# Binder steps against a NADAR domain-containing protein

The target is a NADAR domain-containing protein from Tupanvirus.

Target sequence: MDIKPEDIDFSIYFKQYGFNKNSNFVAFYGNKGQDIFGNFYELSKFIKYNDVVANNIEALYHSCKFSDPNIKTKFNKLTGLQAFYLSRKYKNYVRTNWDDIKDSIMLDLLRIKFSLVLPLTILLSTGSRYLVEHNPVQGRDCYWSDNRDGSGKNKLGILLMKIRGEKFGTGIVEKPTDYLDWLKIQNN

Starting binder sequence: MFEDFSKKNLREIVVVLDKLLAYLDKEQAEIVASPDFNKDEYEYKEKLKKAIRKFKKKVKKEL

Modelled complex:
Amino acid sequence: MDIKPEDIDFSIYFKQYGFNKNSNFVAFYGNKGQDIFGNFYELSKFIKYNDVVANNIEALYHSCKFSDPNIKTKFNKLTGLQAFYLSRKYKNYVRTNWDDIKDSIMLDLLRIKFSLVLPLTILLSTGSRYLVEHNPVQGRDCYWSDNRDGSGKNKLGILLMKIRGEKFGTGIVEKPTDYLDWLKIQNN
Amino acid sequence: MFEDFSKKNLREIVVVLDKLLAYLDKEQAEIVASPDFNKDEYEYKEKLKKAIRKFKKKVKKEL
Repeated sequence: MDIKPEDIDFSIYFKQYGFNKNSNFVAFYGNKGQDIFGNFYELSKFIKYNDVVANNIEALYHSCKFSDPNIKTKFNKLTGLQAFYLSRKYKNYVRTNWDDIKDSIMLDLLRIKFSLVLPLTILLSTGSRYLVEHNPVQGRDCYWSDNRDGSGKNKLGILLMKIRGEKFGTGIVEKPTDYLDWLKIQNN
Repeated sequence: MFEDFSKKNLREIVVVLDKLLAYLDKEQAEIVASPDFNKDEYEYKEKLKKAIRKFKKKVKKEL
């Protein structure tokens, strides 16, 4: 969706992620596409990456699992949910080196995403806060998310903080105490 | 509109907006230097900077 510049309400983003709150972390989860830090979020334009065109990181990311151009092209213009299920359908065709390259692929995609002004503004507005993908379901994602209880690697949050550091000098920070306290409440 | 923001918060927002404007200036310089000059992308960024400056003015009024 192309947002006209005159229609952008910057105050909403600063309130949501920002400076009017006294917290040291931002927890996000984009499975439904509503959180701009999540991979399902539909961007303001379609991006071409490795011969696939989509408006969300999820579809672009999953398409990179496949070397076969006949499978890759099926990802064109898919929503994140469609791409998630398509990648599961073709799970036996995932390239053997996927685990070796998946972080660099995600970083490439996030660098493109956060070159767009709205995602960039929101990333900048998080200041030096810890960024974490908080999965509402334990056991579903221990790599990209915190696995609900904080046991997950939170690689998505780490890459976001890395990009924030590259662009603004406010890089990776450790899990703050208020995030750890918040986790106890969420998992109680 | 800004009743939930402290003056410290508002000053930090101004810093963020200035960094964003500087970043957009840098991107526009790269567009101009590109052999495949994209006029639409350049003009979109001009409109974005205008919107950002308008919002910055509103924030500064609260300081």

Every structure and every effect described here is computed, resting on a model's judgment of the interface, and no experiment has confirmed any of it.

## Step 1: p.Tyr23Glu + p.Tyr44Met

Q: The first step changes two binder tyrosines, Tyr23 in helix 1 to glutamate and Tyr44 in helix 2 to methionine. How does the pair fare against the starting design?

A: It is predicted to bind far worse, so the starting design remains the working design. There, binder Tyr23 rests on target Leu120 and hydrogen-bonds to target Lys167, while the side chain of Tyr44 sits against Pro5 and hydrogen-bonds to the backbone of Ile3. The model finds no placement of the variant it trusts, so no new contacts can be read. Methionine cannot replace the tyrosine's hydrogen bond, which may contribute, but the two swaps are not separated.

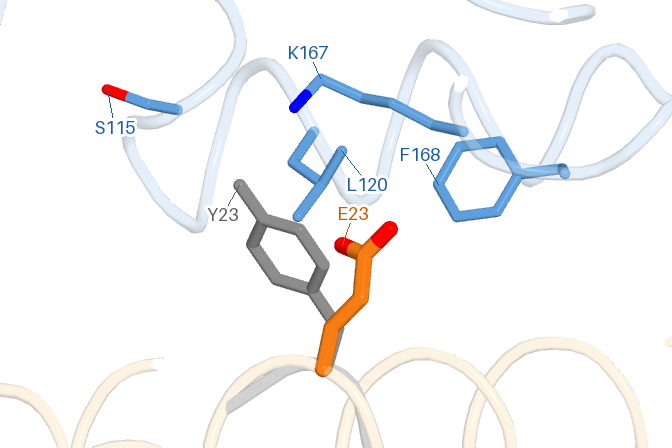
Close-up of p.Tyr23Glu laid onto the earlier design's pose, with the old side chain gray, the new one orange and target residues Ser115, Leu120, Lys167 and Phe168 blue. These views use one predicted model apiece and draw its polar contacts as dashes; the text follows the consensus of the predictions, so the two can differ.

## Step 2: p.Asn9Leu + p.Glu27His

Q: Both swaps fall in helix 1 of the binder: Asn9 becomes leucine and Glu27 becomes histidine. What happens?

A: The calculation strongly disfavors the pair, and neither swap is kept. In the working design the Asn9 side chain touches target Phe19 and hydrogen-bonds to its backbone, whereas Glu27 has no steady contact with the target. The variant gets no reliable pose. Leucine is close to asparagine in size but cannot form that hydrogen bond, a plausible part of the loss. The share owed to Glu27 stays unknown.

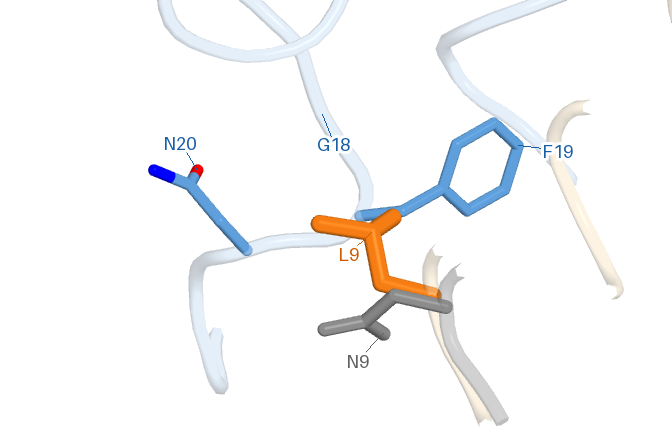
Close-up of p.Asn9Leu laid onto the earlier design's pose, with target residues Gly18, Phe19 and Asn20.

## Step 3: p.Asn9Gln

Q: Now Asn9 is changed alone, to glutamine, which keeps the amide group on a longer side chain. Is that close enough?

A: Not by this prediction: the variant is expected to bind worse, though the drop is smaller than in the two previous steps. The working design stands. Asn9 starts with its contact and backbone hydrogen bond at target Phe19, and the model cannot place the glutamine version with confidence. Since the amide is retained, the extra length is the likelier problem, perhaps because there is little room beside Phe19.

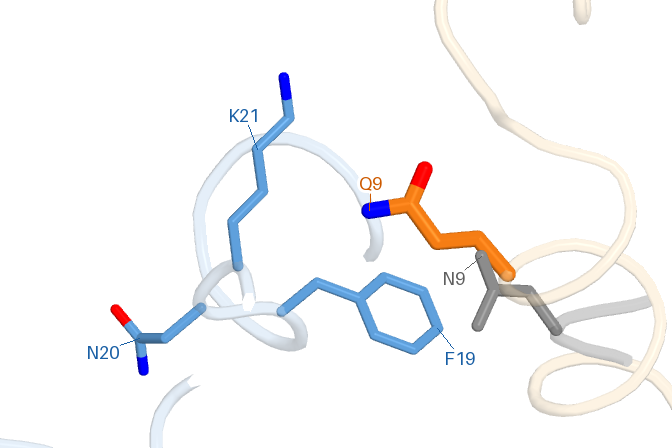
Close-up of p.Asn9Gln, with target residues Phe19, Asn20 and Lys21.

## Step 4: p.Phe5Leu + p.Leu17His

Q: Here Phe5, in the loop before helix 1, becomes leucine, and Leu17, within helix 1, becomes histidine. Does the binder tolerate this?

A: The pair is predicted to bind far worse and is dropped. Binder Phe5 lies against target Phe14, Lys15 and Asn20, and Leu17 also touches Phe14. No dependable arrangement emerges for the variant. One possible reason is that histidine brings polarity to a greasy contact with Phe14, but the loss of the Phe5 ring could matter as much, and this step cannot tell them apart.

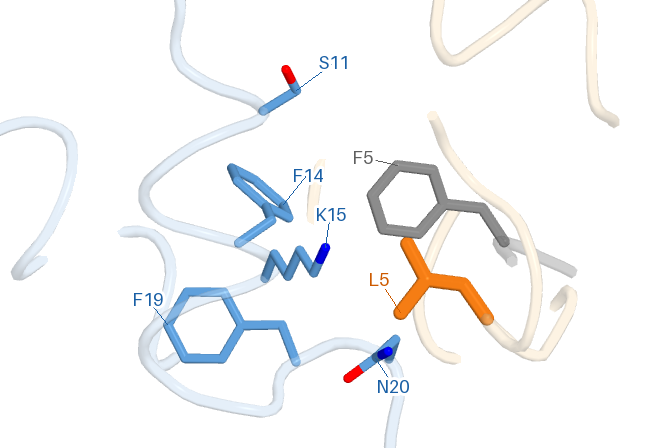
Close-up of p.Phe5Leu, with target residues Ser11, Phe14, Lys15, Phe19 and Asn20.

## Step 5: p.Tyr44Arg

Q: Tyr44 in helix 2 returns, this time on its own, with arginine in its place. What does the positive charge do?

A: This single swap is disfavored by a wide margin, and Tyr44 stays. The tyrosine rests on target Pro5 and hydrogen-bonds to the backbone of Ile3; with arginine, the model settles on no trustworthy pose. Arginine can also hydrogen-bond, so the likelier cost is the lost aromatic ring against the proline. As nothing else changes, the setback belongs to this position.

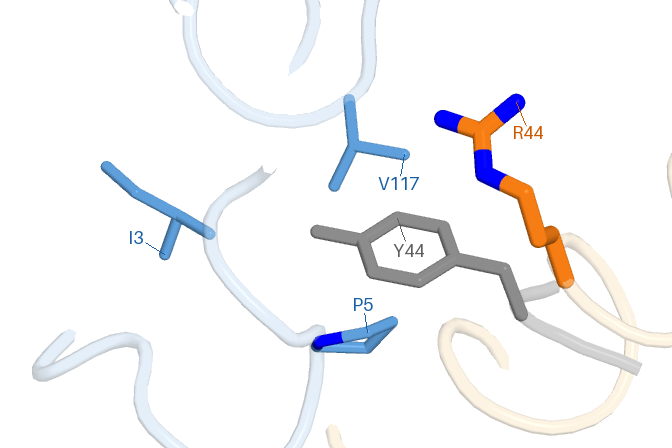
Close-up of p.Tyr44Arg, with target residues Ile3, Pro5 and Val117.

## Step 6: p.Phe5Leu + p.Tyr23Lys

Q: The Phe5 to leucine swap appears again, now joined by Tyr23 to lysine in helix 1. Does the new partner change the picture?

A: The outcome is again far worse in prediction, and the working design does not move. Phe5 loses its place against target Phe14, Lys15 and Asn20, and Tyr23 its contact with Leu120 and hydrogen bond to Lys167, with no confident replacement for either. A lysine facing target Lys167 would set two positive charges near each other, which may hurt. Phe5 to leucine has now been tried only in company, so its own effect remains open.

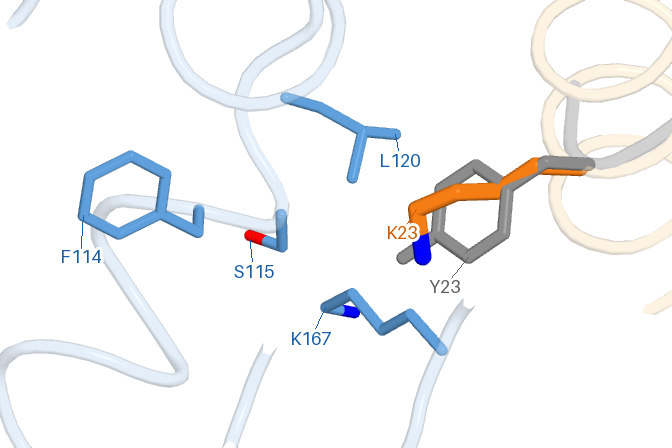
Close-up of p.Tyr23Lys laid onto the earlier design's pose, with target residues Phe114, Ser115, Leu120 and Lys167.

## Step 7: p.Val16Leu + p.Ala51Val

Q: Two small greasy residues grow slightly: Val16 in helix 1 becomes leucine and Ala51 in helix 2 becomes valine. Does the added bulk fit?

A: The pair is predicted to bind far better, and both swaps are carried forward. Position 16 keeps its contacts with target Phe14, Phe19 and Leu124 and adds Gly127; position 51 still touches Pro5. Nearby, Phe5 gains Phe19, while Lys19 trades Leu124 for Thr170 and Leu20 trades Thr121 for Phe168. The larger side chains probably fill greasy space better, though the gain cannot be divided between them.

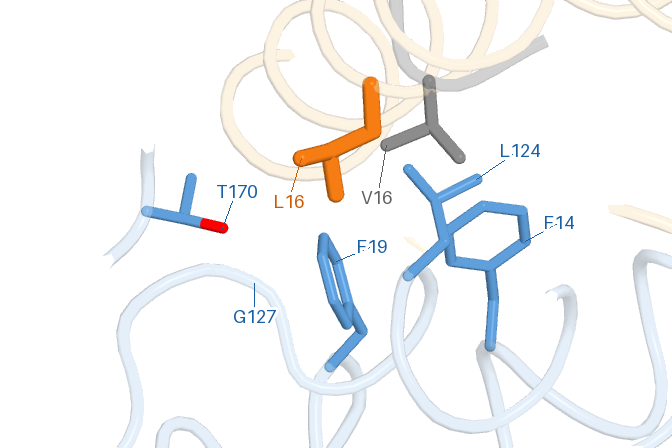
Close-up of p.Val16Leu, with target residues Phe14, Phe19, Leu124, Gly127 and Thr170.

## Step 8: p.Asn9Val + p.Ile13Leu

Q: On the new working design, two helix 1 residues change together: Asn9 to valine and Ile13 to leucine. How do they do?

A: The calculation places this pair far below the working design, which is kept. Asn9 still holds the backbone of target Phe19 by a hydrogen bond, and Ile13 sits between Phe14 and Phe19. The variant yields no pose worth reading. Valine, like the leucine of step 2, cannot make that hydrogen bond, a likely contributor. Whether the mild change at position 13 also costs something is unresolved.

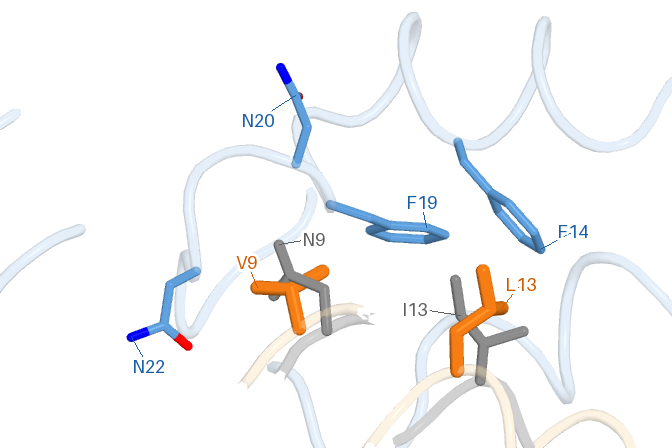
Close-up of p.Ile13Leu and p.Asn9Val, with target residues Phe14, Phe19, Asn20 and Asn22.

## Step 9: p.Lys47Arg

Q: Lys47 in helix 2 becomes arginine, one positive side chain for another. Is there a difference?

A: Practically none: predicted binding is about level, and the swap is not carried forward. Lysine rests on target Pro5; arginine does too, and adds a salt bridge with Glu6. Val51 also picks up contacts with Glu6 and Phe10. The new contacts look favorable on paper, yet they bring no predicted gain, and the contact list does not say why.

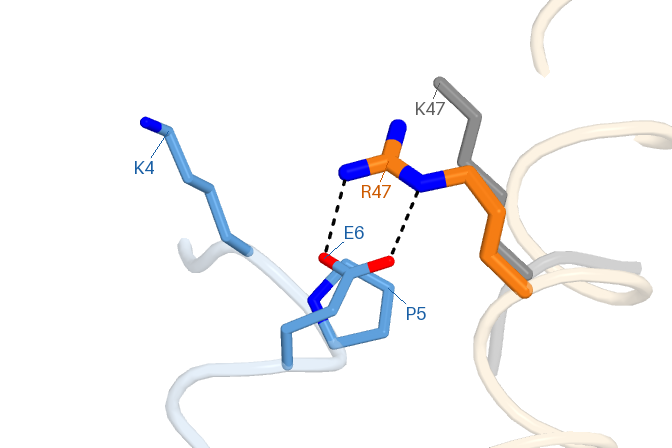
Close-up of p.Lys47Arg, with target residues Lys4, Pro5 and Glu6.

## Step 10: p.Leu16Ala

Q: Leu16, in helix 1 since step 7, is cut back to alanine. What does the shorter side chain do?

A: It is predicted to bind far worse, so Leu16 remains. The leucine reaches target Phe14, Phe19, Leu124 and Gly127. In the alanine variant the binder takes up a different pose, and position 16 now meets Pro5 instead. Alanine is probably too small to fill the greasy site that leucine occupies, leaving the original arrangement poorly supported.

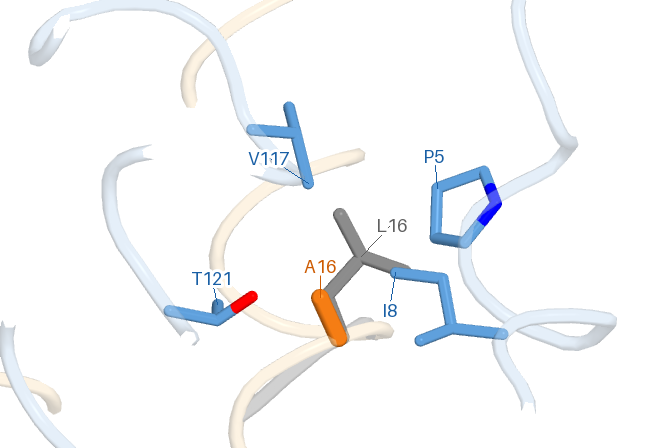
Close-up of p.Leu16Ala, with the old binder laid onto the new pose and target residues Pro5, Ile8, Val117 and Thr121.

## Step 11: p.Val51Glu

Q: Val51, the other residue introduced in step 7, becomes glutamate in helix 2. Can a negative charge sit here?

A: The model says no, with a large predicted loss, and valine is retained. Val51 rests against target Pro5, whereas the glutamate variant has no pose the model stands behind. A charged side chain gains little from a greasy neighbor such as proline, which is the simplest explanation. This swap is tested alone, so the penalty is its own.

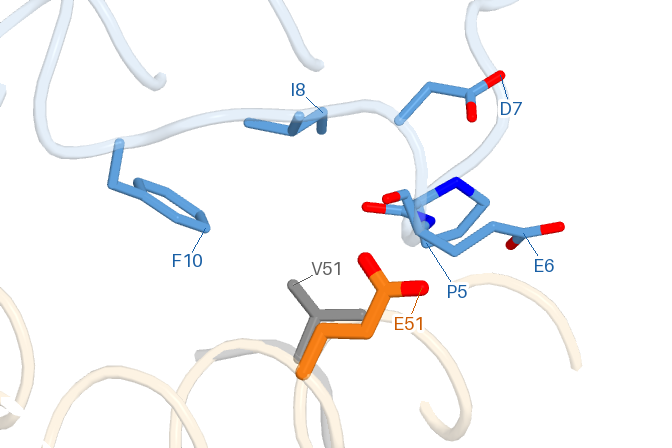
Close-up of p.Val51Glu laid onto the earlier design's pose, with target residues Pro5, Glu6, Asp7, Ile8 and Phe10.

## Step 12: p.Glu12Leu + p.Tyr44Leu

Q: Leucine enters at two places, replacing Glu12 in helix 1 and Tyr44 in helix 2. Does more grease help?

A: The pair is disfavored heavily and the working design is unchanged. Glu12 touches target Phe19 and forms a salt bridge with Arg129; Tyr44 sits against Pro5 and Val117 and hydrogen-bonds to the backbone of Ile3. The variant has no reliable pose. Leucine can supply neither the salt bridge nor the hydrogen bond, which may explain the fall, but the two losses arrive together.

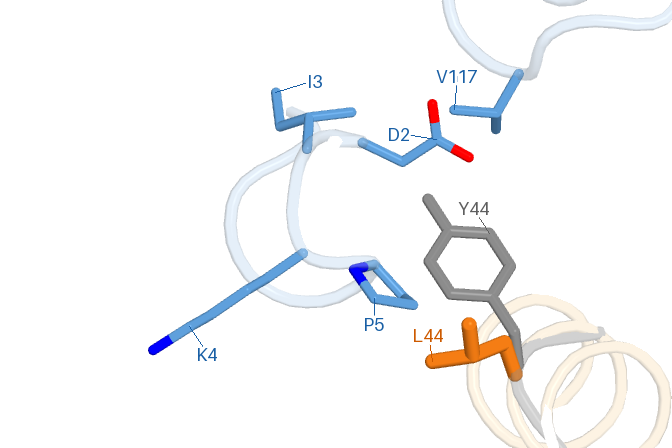
Close-up of p.Tyr44Leu laid onto the earlier design's pose, with target residues Asp2, Ile3, Lys4, Pro5 and Val117.

## Step 13: p.Asn9Gln + p.Ile13Arg

Q: The glutamine of step 3 comes back at position 9, accompanied by arginine for Ile13, also in helix 1. What is the result?

A: Predicted binding is far worse, and both original residues stay. Asn9 loses its settled contact and hydrogen bond at target Phe19, Ile13 its place against Phe14 and Phe19, and the model offers no firm alternative. Glutamine alone was already unfavorable; arginine may add to that by putting a charge among greasy rings, though it is never tested by itself.

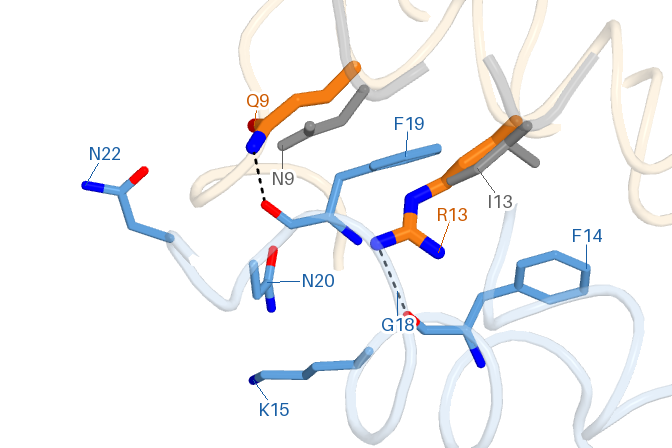
Close-up of p.Ile13Arg and p.Asn9Gln, with target residues Phe14, Lys15, Gly18, Phe19, Asn20 and Asn22.

## Step 14: p.Asp4Glu + p.Ile52Ala

Q: Asp4, in the loop before helix 1, becomes the longer glutamate, and Ile52 in helix 2 shrinks to alanine. What follows?

A: The pair is predicted to bind better, and both swaps join the working design. Asp4 has only slight contact with target Lys15 and Asn20; Glu4 lies against Lys15 and forms a salt bridge with it, plausibly because it reaches farther with the same charge. Ala52 still touches Phe10. Val51 moves from Pro5 to Phe10, and the Met1 backbone gives up a hydrogen bond to Lys15. Which swap brings the gain is not shown.

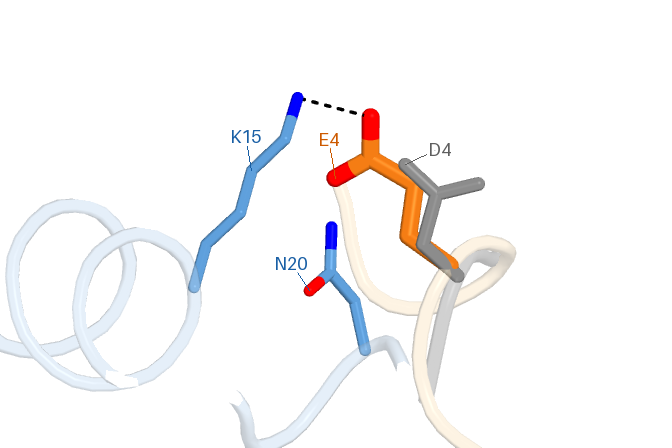
Close-up of p.Asp4Glu, with target residues Lys15 and Asn20.

## Step 15: p.Phe55Gln

Q: Phe55, in helix 2, gives up its aromatic ring for the polar side chain of glutamine. Is that a fair trade?

A: The swap is favored by the calculation, with a plain gain, and is kept. Phe55 rests on target Phe10, Ser11 and Phe14. Gln55 keeps only Phe10 of these, but its side chain hydrogen-bonds to the backbone of Ile8 and Phe10, something phenylalanine cannot do and a likely source of the gain. The binder's first residues shift too: Met1 meets Asp9 and its backbone hydrogen-bonds to Ser11, Phe2 reaches Ser11, and Phe5 leaves Asn20.

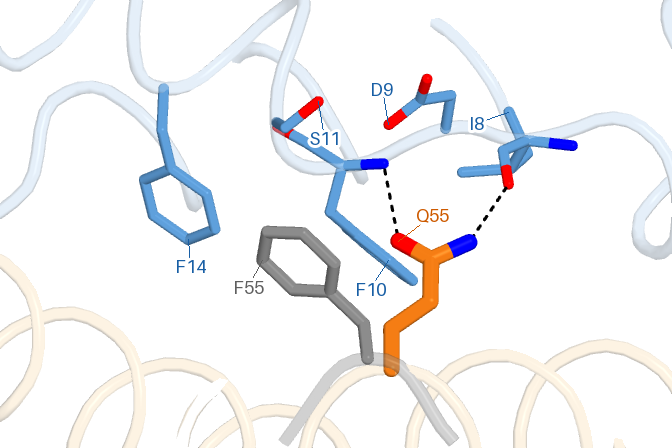
Close-up of p.Phe55Gln, with target residues Ile8, Asp9, Phe10, Ser11 and Phe14.

## The design that results

The working design after step 15 is the best of the series, predicted to bind far better than the start. It carries p.Asp4Glu + p.Val16Leu + p.Ala51Val + p.Ile52Ala + p.Phe55Gln.

Final binder sequence: MFEEFSKKNLREIVVLLDKLLAYLDKEQAEIVASPDFNKDEYEYKEKLKKVARKQKKKVKKEL

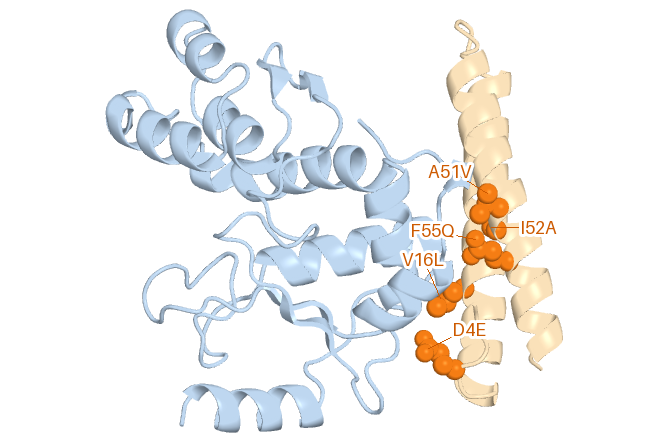
The whole final complex, with the target pale blue, the binder pale orange and the side chains that differ from the start as orange spheres.

## What this target wants from a binder

Q: Which positions carry the interface, and what does each need?

A: The predictions favor a greasy helix 1 face against target Phe14, Phe19 and Leu124. Position 16 wants leucine's bulk, since alanine fails there alone. Position 9 wants asparagine: glutamine is worse by itself, and leucine and valine fail in pairs. Ile13, Leu17, Phe5 and Tyr23 are best left alone, but with less certainty, because their swaps were only tested in company; the same holds for Glu12.

In helix 2, Tyr44 suits Pro5 and the Ile3 backbone, and arginine there is clearly disfavored. Position 51 accepts valine but not glutamate, while position 47 takes lysine or arginine equally. Position 55 favors glutamine, which can bond to the exposed backbone at Ile8 and Phe10. Glutamate at position 4 and alanine at 52 are favored as a pair. Above all, the predictions advise against placing charge in greasy contacts or giving up a side chain's hydrogen bond to the target's backbone.